# Reshaping a minibinder against a tetratricopeptide repeat protein

The binder covers a long, mostly helical surface of a tetratricopeptide repeat protein from Aphanizomenonaceae. Tyrosines and asparagines line much of it, with several lysines toward the N-terminal end and a cluster of acidic side chains toward the C-terminal end.

Target sequence: NKQGAIDDYTQAIKINPKYANAYNNRGIVRYELGNKPGAIDDYNQAIKFNPNNAQAYNNRGNARKNLGDKQGAIDDYNQAIKINPKYANAYIGRGIVRNQLGDKQGAIDDYNLAIKINPNDALAYYNRGNARNDLGDKQGAIDDFQQAAKLYQQQGKNQDYQDALNTIKELQQ

Starting minibinder, 78 residues: MDEDAGFLTEEEREELKQRLRDAAERFDRLAPRLSGSQARGWRAYMRKIEEALEEEDANAYDVHVQVDDLEAVLAELE

A model of the two together, with the target as the first chain:
């Protein structure tokens, strides 16, 4: 029960107003209920009371990204990554925003790191392939689409597999 | 502590499924403006969300972020 969770975290904050984890968790539930500004307020408090909480920065980055604050989102993902260099979600988040801003090389760098952390993420390879192709690295893109296809096949994702094969065929023409 | 705070409720799951269907329809109207490889990438992303929505233990927050991101991209393309 989402409202019950908010009530419980609110009570925990009333008992301990500096309880960073309670703020972060309430922010998560507020985000899920569509209250992005309330979520950001909670993430601000979580960060204030624990500035080493990579998750809180990542979560605020997600909310800022959704509200259109792309630079604020990048700053938050940067901080999450600084605290936890193996935080795959923050690299993916930053890569998405970098790609939206036209920074294709920065997006590729983030996808590289996300793939290193989660080497079975077929979609990350596919996304890197698109970014590489946008920059004119056609062979690198084909290699990425081939790896994505291999992973999709191994995972039984037949439509995604066929789509990756079609993409390879189109690029080879 | 709310036992289900990290997982999708059934009502939440159905709402997100409807949002995903609506997004897919919007995407179909926009797809001709994209390259084939880009359009296929977005369809793969939508299928990933659809798969997560069928899992009992999918992380609720992650799925919400994914649907939000999809809808935001659609709004920028429109």
């Amino acid at each position: 029960n989402k409202q019950g969770a908010i009530d419980d975290y609110t009570q925990a904050i009333k008992i301990n107003p500096k309880y960073a984890n309670a703020y972060n968790n309430r922010g998560i539930v507020r985000y899920e209920l569509g209250n992005k500004p309330g979520a950001i307020d909670d993430y601000n408090q979580a960060i204030k009371f624990n500035p080493n909480n990579a998750q809180a920065y990542n979560n605020r980055g997600n909310a800022r990204k959704n509200l259109g604050d792309k630079q604020g989102a990048i700053d938050d993902y940067n901080q999450a990554i600084k605290i936890n260099p193996k935080y795959a979600n923050a690299y993916i988040g930053r890569g998405i925003v970098r790609n939206q801003l036209g920074d294709k090389q920065g997006a590729i760098d983030d996808y590289n790191l996300a793939i290193k952390i989660n080497p079975n993420d077929a979609l990350a390879y596919y996304n890197r392939g698109n970014a590489r192709n946008d920059l004119g690295d056609k062979q690198g893109a084909i290699d990425d689409f081939q790896q994505a296809a291999k992973l999709y096949q191994q995972q039984g994702k037949n439509q995604d597999y066929q789509d990756a094969l079609n993409t390879i065929k189109e690029l080879q023409q | 502590m709310d036992e289900d705070a990290g997982f999708l409720t059934e009502e939440e799951r159905e709402e997100l499924k409807q949002r995903l269907r609506d997004a897919a329809e919007r995407f179909d109207r926009l797809a001709p403006r994209l390259s084939g490889s880009q359009a296929r990438g977005w369809r793969a992303y939508m299928r990933k969300i659809e798969e997560a929505l069928e899992e009992e233990d999918a992380n609720a927050y992650d799925v919400h972020v994914q649907v939000d991101d999809l809808e935001a991209v659609l709004a920028e393309l429109e």

Binder helix 3 lies across target Y31 and its neighbours, helix 2 runs from target Y126 to the acidic cluster around D163, and helix 1 reaches target K2. All structures and outcomes here are computed rather than measured, and real binding may differ.

## Step 1: E12->D and E51->A

Binder E12 forms a salt bridge with target K2 but sits near the like charge of target E32, while E51 on helix 2 pairs with target K157. Incorporating E12->D and E51->A is predicted to reduce affinity sharply.

D12 keeps its bridge, whereas A51 has no lasting contact. Losing the link to K157 is the likelier cause, though neither change is isolated. Both are discarded.

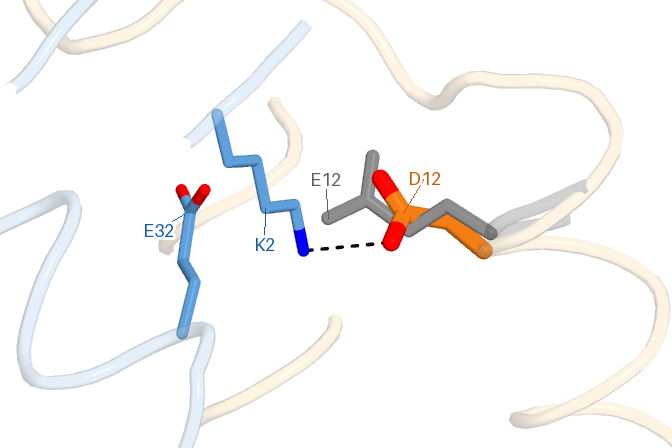
E12->D beside target K2 and E32, with the old side chain gray, the new one orange and target residues blue. These views use one predicted model apiece and draw its polar contacts as dashes; some don't hold up in repeat predictions, and the text doesn't count them.

## Step 2: M1->S and D2->N

In the binder's N-terminal loop, M1 grazes target Y9 and D2 has no regular partner. With the starting design as the baseline, M1->S and D2->N lower predicted affinity.

S1 now brushes target Y87 and N89, N2 rests on target I28 and hydrogen-bonds to N59, and binder D4 meets target N25. The repositioned loop may compete with binder Y61, which also uses I28 and N59. Neither change is kept.

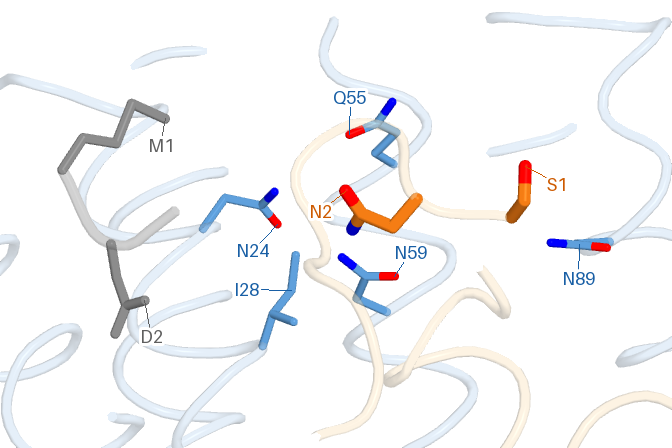
D2->N and M1->S near target N24, I28, Q55, N59 and N89, with the old binder laid onto the new pose.

## Step 3: F7->I and H64->L

Binder F7, in the same loop, skims target K2, and H64 on helix 3 leans on target E32. In the F7->I, H64->L variant, modelled recognition of the target is far poorer than in the starting design.

I7 makes no stable contact, while L64 lies against target Y31 and E32. A polar histidine may suit the neighbouring carboxylate better than leucine does, but the contacts do not explain so large a loss.

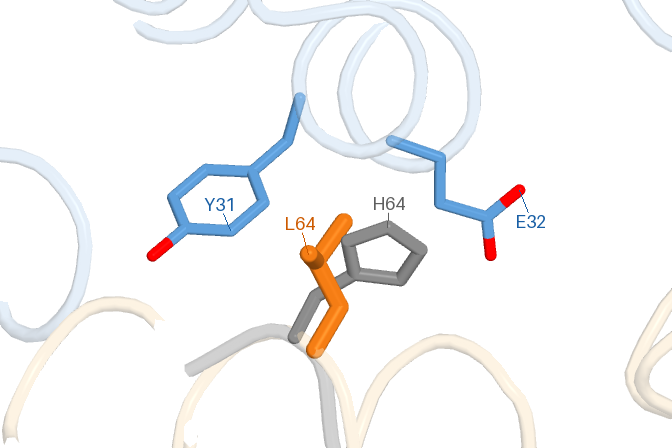
H64->L beside target Y31 and E32.

## Step 4: Y61->F and V65->L

On helix 3, Y61 nestles against target I28, Y31 and N59 and hydrogen-bonds to N59 and N62. Binder V65 sits against target Y31 and N62. Incorporating Y61->F and V65->L is expected to reduce affinity greatly.

Both new residues retain the packing, and binder D69 gains a hydrogen bond to target N66, but phenylalanine lacks the hydroxyl for the bonds to N59 and N62. That loss, or leucine's extra bulk, could be responsible.

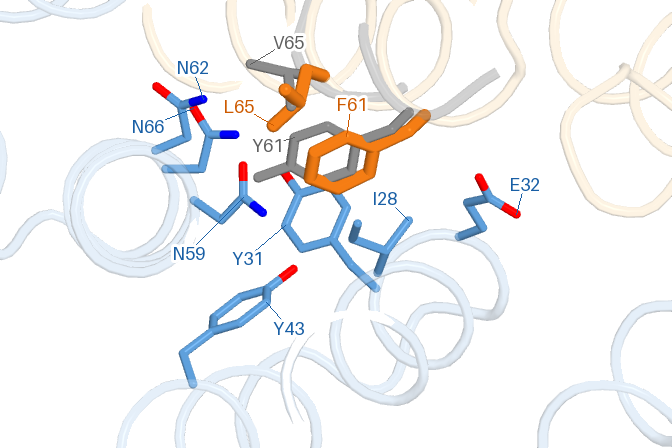
Y61->F and V65->L among target I28, Y31, E32, Y43, N59, N62 and N66.

## Step 5: D2->S and D68->E

Binder D2 has no settled contact, whereas D68 on helix 3 hydrogen-bonds to target Y31, touches N66 and forms a salt bridge with K36. Against the starting design, D2->S with D68->E lowers computed affinity steeply.

S2 stays unengaged. E68 still reaches K36 and lies on Y31, but loses the hydrogen bond and the N66 contact, suggesting that length matters here as well as charge.

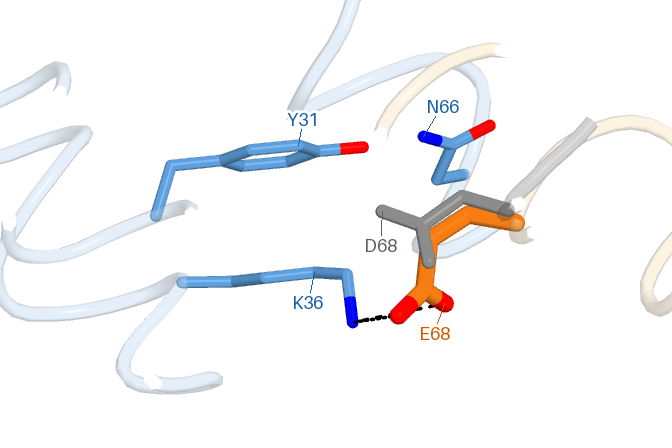
D68->E beside target Y31, K36 and N66.

## Step 6: Y45->M and Y61->I

Y45 on helix 2 rests on target L123, and binder Y61 occupies its site by target I28, Y31 and N59. In the Y45->M, Y61->I variant, predicted recognition is much poorer than in the starting design.

The binder can no longer be placed reliably. Removing an aromatic ring from each of two helices plausibly loosens both, and the starting sequence remains the best design so far.

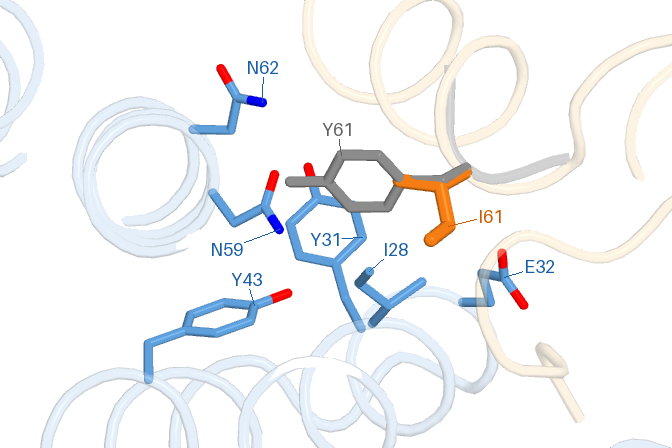
Y61->I laid onto the earlier design's pose, near target I28, Y31, E32, Y43, N59 and N62.

## Step 7: Q38->R and V73->F

Q38 on helix 2 only brushes target N130 and D134, and V73 on helix 3 just reaches target Q100. Incorporating Q38->R and V73->F is predicted to boost affinity.

R38 lies along N130 and forms a salt bridge with D134, despite the nearby positive charge of target K104. F73 has no persistent target contact. The bridge is a tempting explanation, but an indirect effect of F73 is also possible. Both changes are carried forward.

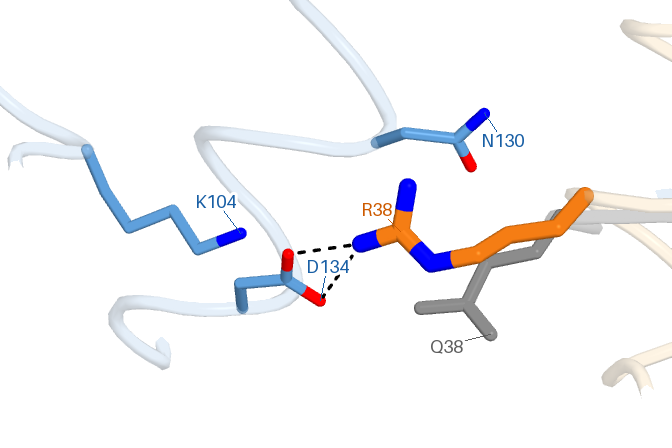
Q38->R beside target K104, N130 and D134.

## Step 8: R47->K and V65->D

R47 on helix 2 touches target Q159 and bridges to both D160 and D163, while binder V65 covers target Y31 and N62. With the best design so far as the baseline, R47->K and V65->D lower expected affinity severely.

No dependable arrangement emerges. Lysine may span two carboxylates less well than arginine, and aspartate probably pays a price for shedding water against a tyrosine ring.

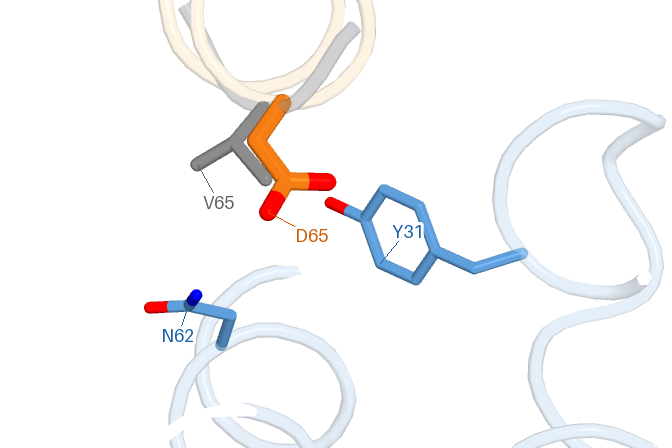
V65->D laid onto the earlier design's pose, beside target Y31 and N62.

## Step 9: T9->Y and R47->L

Binder T9, a loop residue, grazes target N1 and K2, and binder R47 holds target D160 and D163. In the T9->Y, R47->L variant, computed recognition is far poorer than in the best design so far.

The binder's placement is uncertain. Leucine cannot form either salt bridge, which seems the simplest explanation, although the bulky Y9 may contribute.

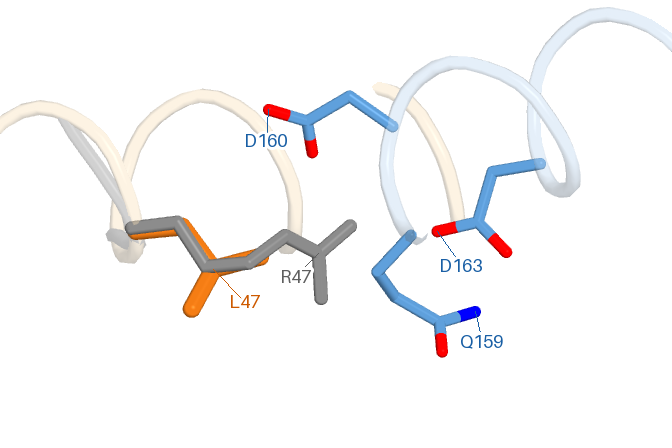
R47->L laid onto the earlier design's pose, near target Q159, D160 and D163.

## Step 10: E12->Y and S37->V

Binder E12 pairs with target K2. S37 on helix 2 sits against target T167, with a hydrogen bond to N130 and a backbone hydrogen bond to Y126. Incorporating E12->Y and S37->V is expected to cut affinity drastically.

There is no trustworthy complex to inspect. Tyrosine removes a complementary charge, and valine puts a branched, nonpolar group where a small hydroxyl fitted; either could be costly.

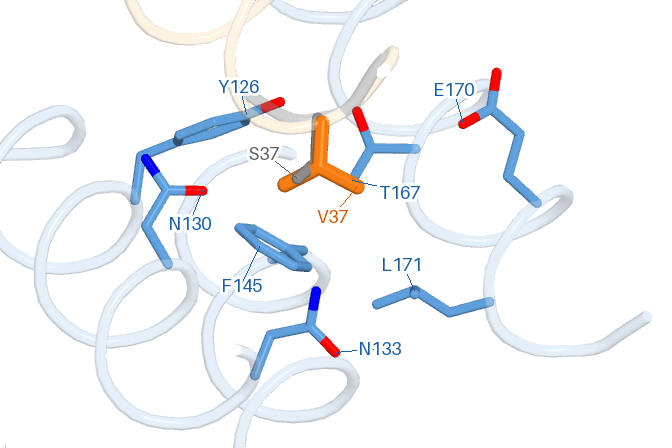
S37->V among target Y126, N130, N133, F145, T167, E170 and L171.

## Step 11: R38->Q and D62->E

Binder R38 contacts target N130 and bridges to D134, while D62 on helix 3 skims target N89. Relative to the best design so far, R38->Q with D62->E keeps predicted affinity at about baseline.

Q38 and E62 touch those same partners only lightly. The bridge therefore looks dispensable, and F73 may matter more in step 7 than its contacts suggest, unless E62 compensates here. The design retains R38 and D62.

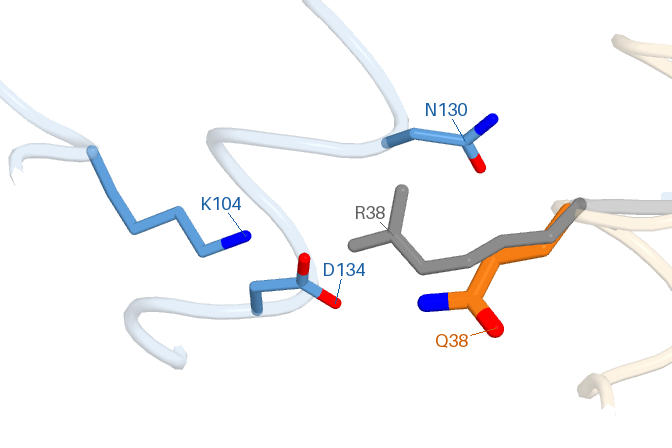
R38->Q beside target K104, N130 and D134.

## Step 12: E12->D and D68->R

Binder E12 bridges to target K2, and binder D68 engages target Y31, K36 and N66. In the E12->D, D68->R variant, modelled recognition is much poorer than in the best design so far.

The binding mode is unresolved. Since D12 preserves its bridge in step 1, suspicion falls on R68, which would bring a long, positive side chain up to K36.

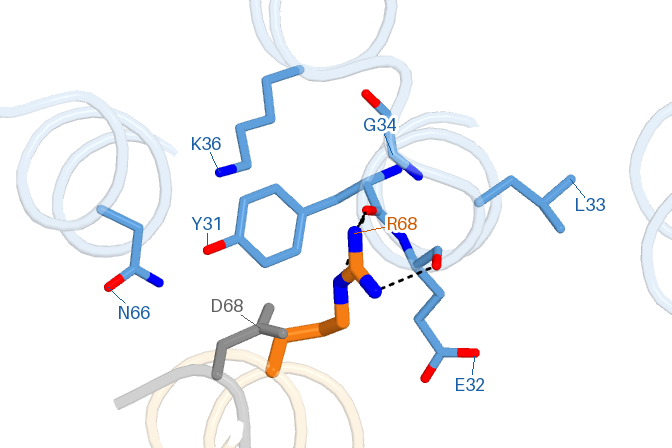
D68->R near target Y31, E32, L33, G34, K36 and N66.

## Step 13: K48->D and A60->K

K48 on helix 2 makes glancing contact with target L123, as A60 on helix 3 does with target K2 and E32. Incorporating K48->D and A60->K is predicted to reduce affinity greatly.

The binder finds no well-defined position, and such slight original contacts do not explain why. Repulsion of D48 by target D160, or of K60 by target K2, is one possibility.

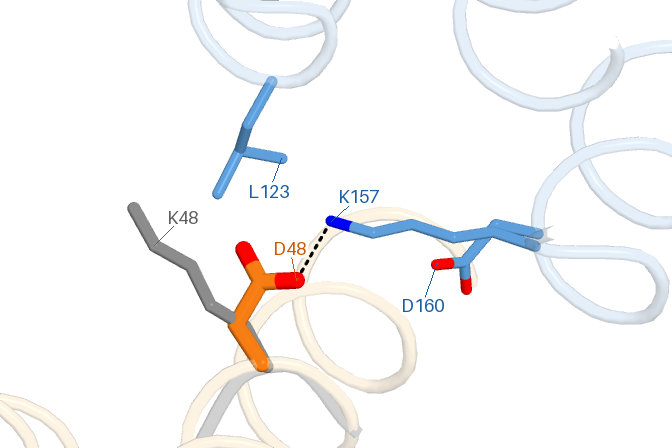
K48->D near target L123, K157 and D160.

## Step 14: A44->I and D69->E

A44 on helix 2 scarcely reaches target L123, Y152 and D160, and D69 on helix 3 forms a salt bridge with target K65. With the best design so far as the baseline, A44->I and D69->E raise computed affinity.

I44 fits against target Y126, Y152, D160 and D163, while E69 keeps the bridge and also lies along K65. Elsewhere, binder Y61 trades its hydrogen bond to target N59 for one to Y43, binder R40 and R47 each give up a contact with the acidic cluster, and binder E51 comes near target D160. Isoleucine probably fills space that alanine leaves open, and glutamate may reach the lysine more comfortably, but their shares cannot be separated. Both are kept.

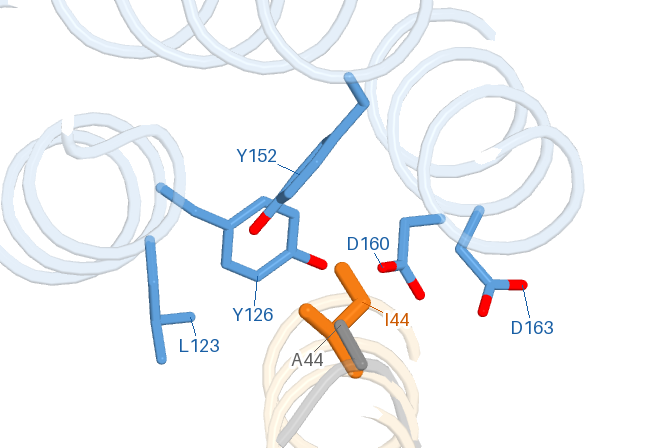
A44->I among target L123, Y126, Y152, D160 and D163.

## Step 15: A5->V and D68->K

Binder A5, in the N-terminal loop, brushes target E32, and binder D68 still engages target Y31, K36 and N66. In the A5->V, D68->K variant, predicted recognition is far poorer than in the best design so far.

No convincing complex forms in the prediction. Lysine would replace attraction to K36 with repulsion, a likely cause, though V5 is not cleared. Both changes are dropped.

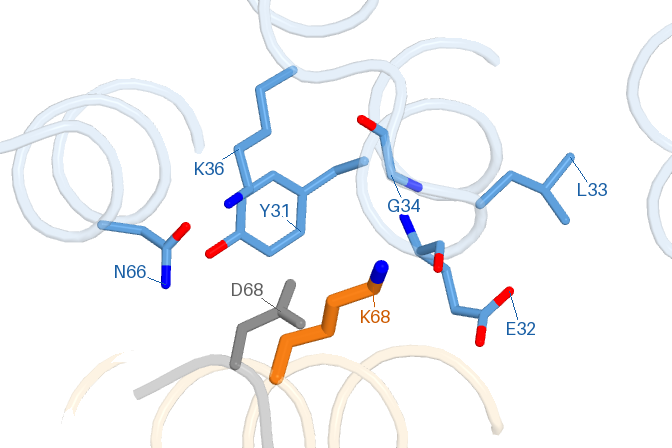
D68->K near target Y31, E32, L33, G34, K36 and N66.

## The resulting design: Q38->R, A44->I, D69->E and V73->F

The best design overall comes from step 14 and is predicted to bind far better than the starting one, with a confidently modelled interface.

Final sequence: MDEDAGFLTEEEREELKQRLRDAAERFDRLAPRLSGSRARGWRIYMRKIEEALEEEDANAYDVHVQVDELEAFLAELE

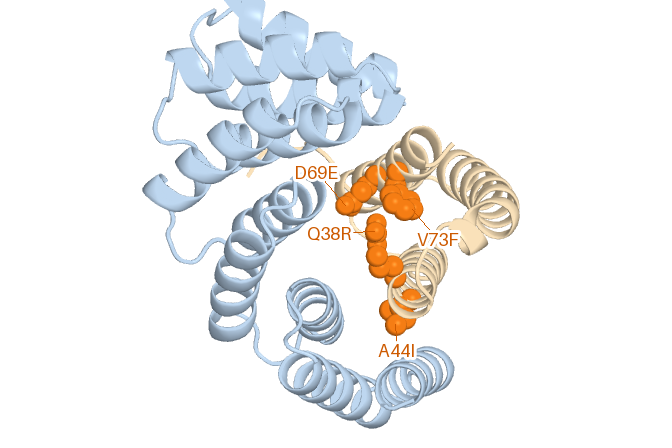
The whole final complex, with the target pale blue, the binder pale orange and side chains that differ from the start as orange spheres.

## What this target wants from a binder

The predictions favor two helices that combine close packing with complementary charge. Because the changes come in pairs, individual preferences remain inferences.

On binder helix 3, they favor a ring bearing a hydroxyl at Y61, a compact nonpolar residue at V65, and a short acid at D68, all gathered around target Y31. Every variant that lengthens D68 or reverses its charge fares much worse. Binder E69 and E76 add acids opposite target K65 and K70.

On helix 2, they favor a small polar S37, a larger hydrophobe such as I44 against target Y126 and Y152, and an aromatic Y45 on target L123. Binder R40 and R47 face the target's acidic E170, D160 and D163, and binder E51 meets target K157. Binder R38 appears optional, and any benefit of F73 is unexplained by contacts.

The predictions argue against stripping these hydrogen bonds and salt bridges, putting a charge at binder position 65, or facing the target's lysines with positive side chains. Even conservative swaps around target Y31 call for caution.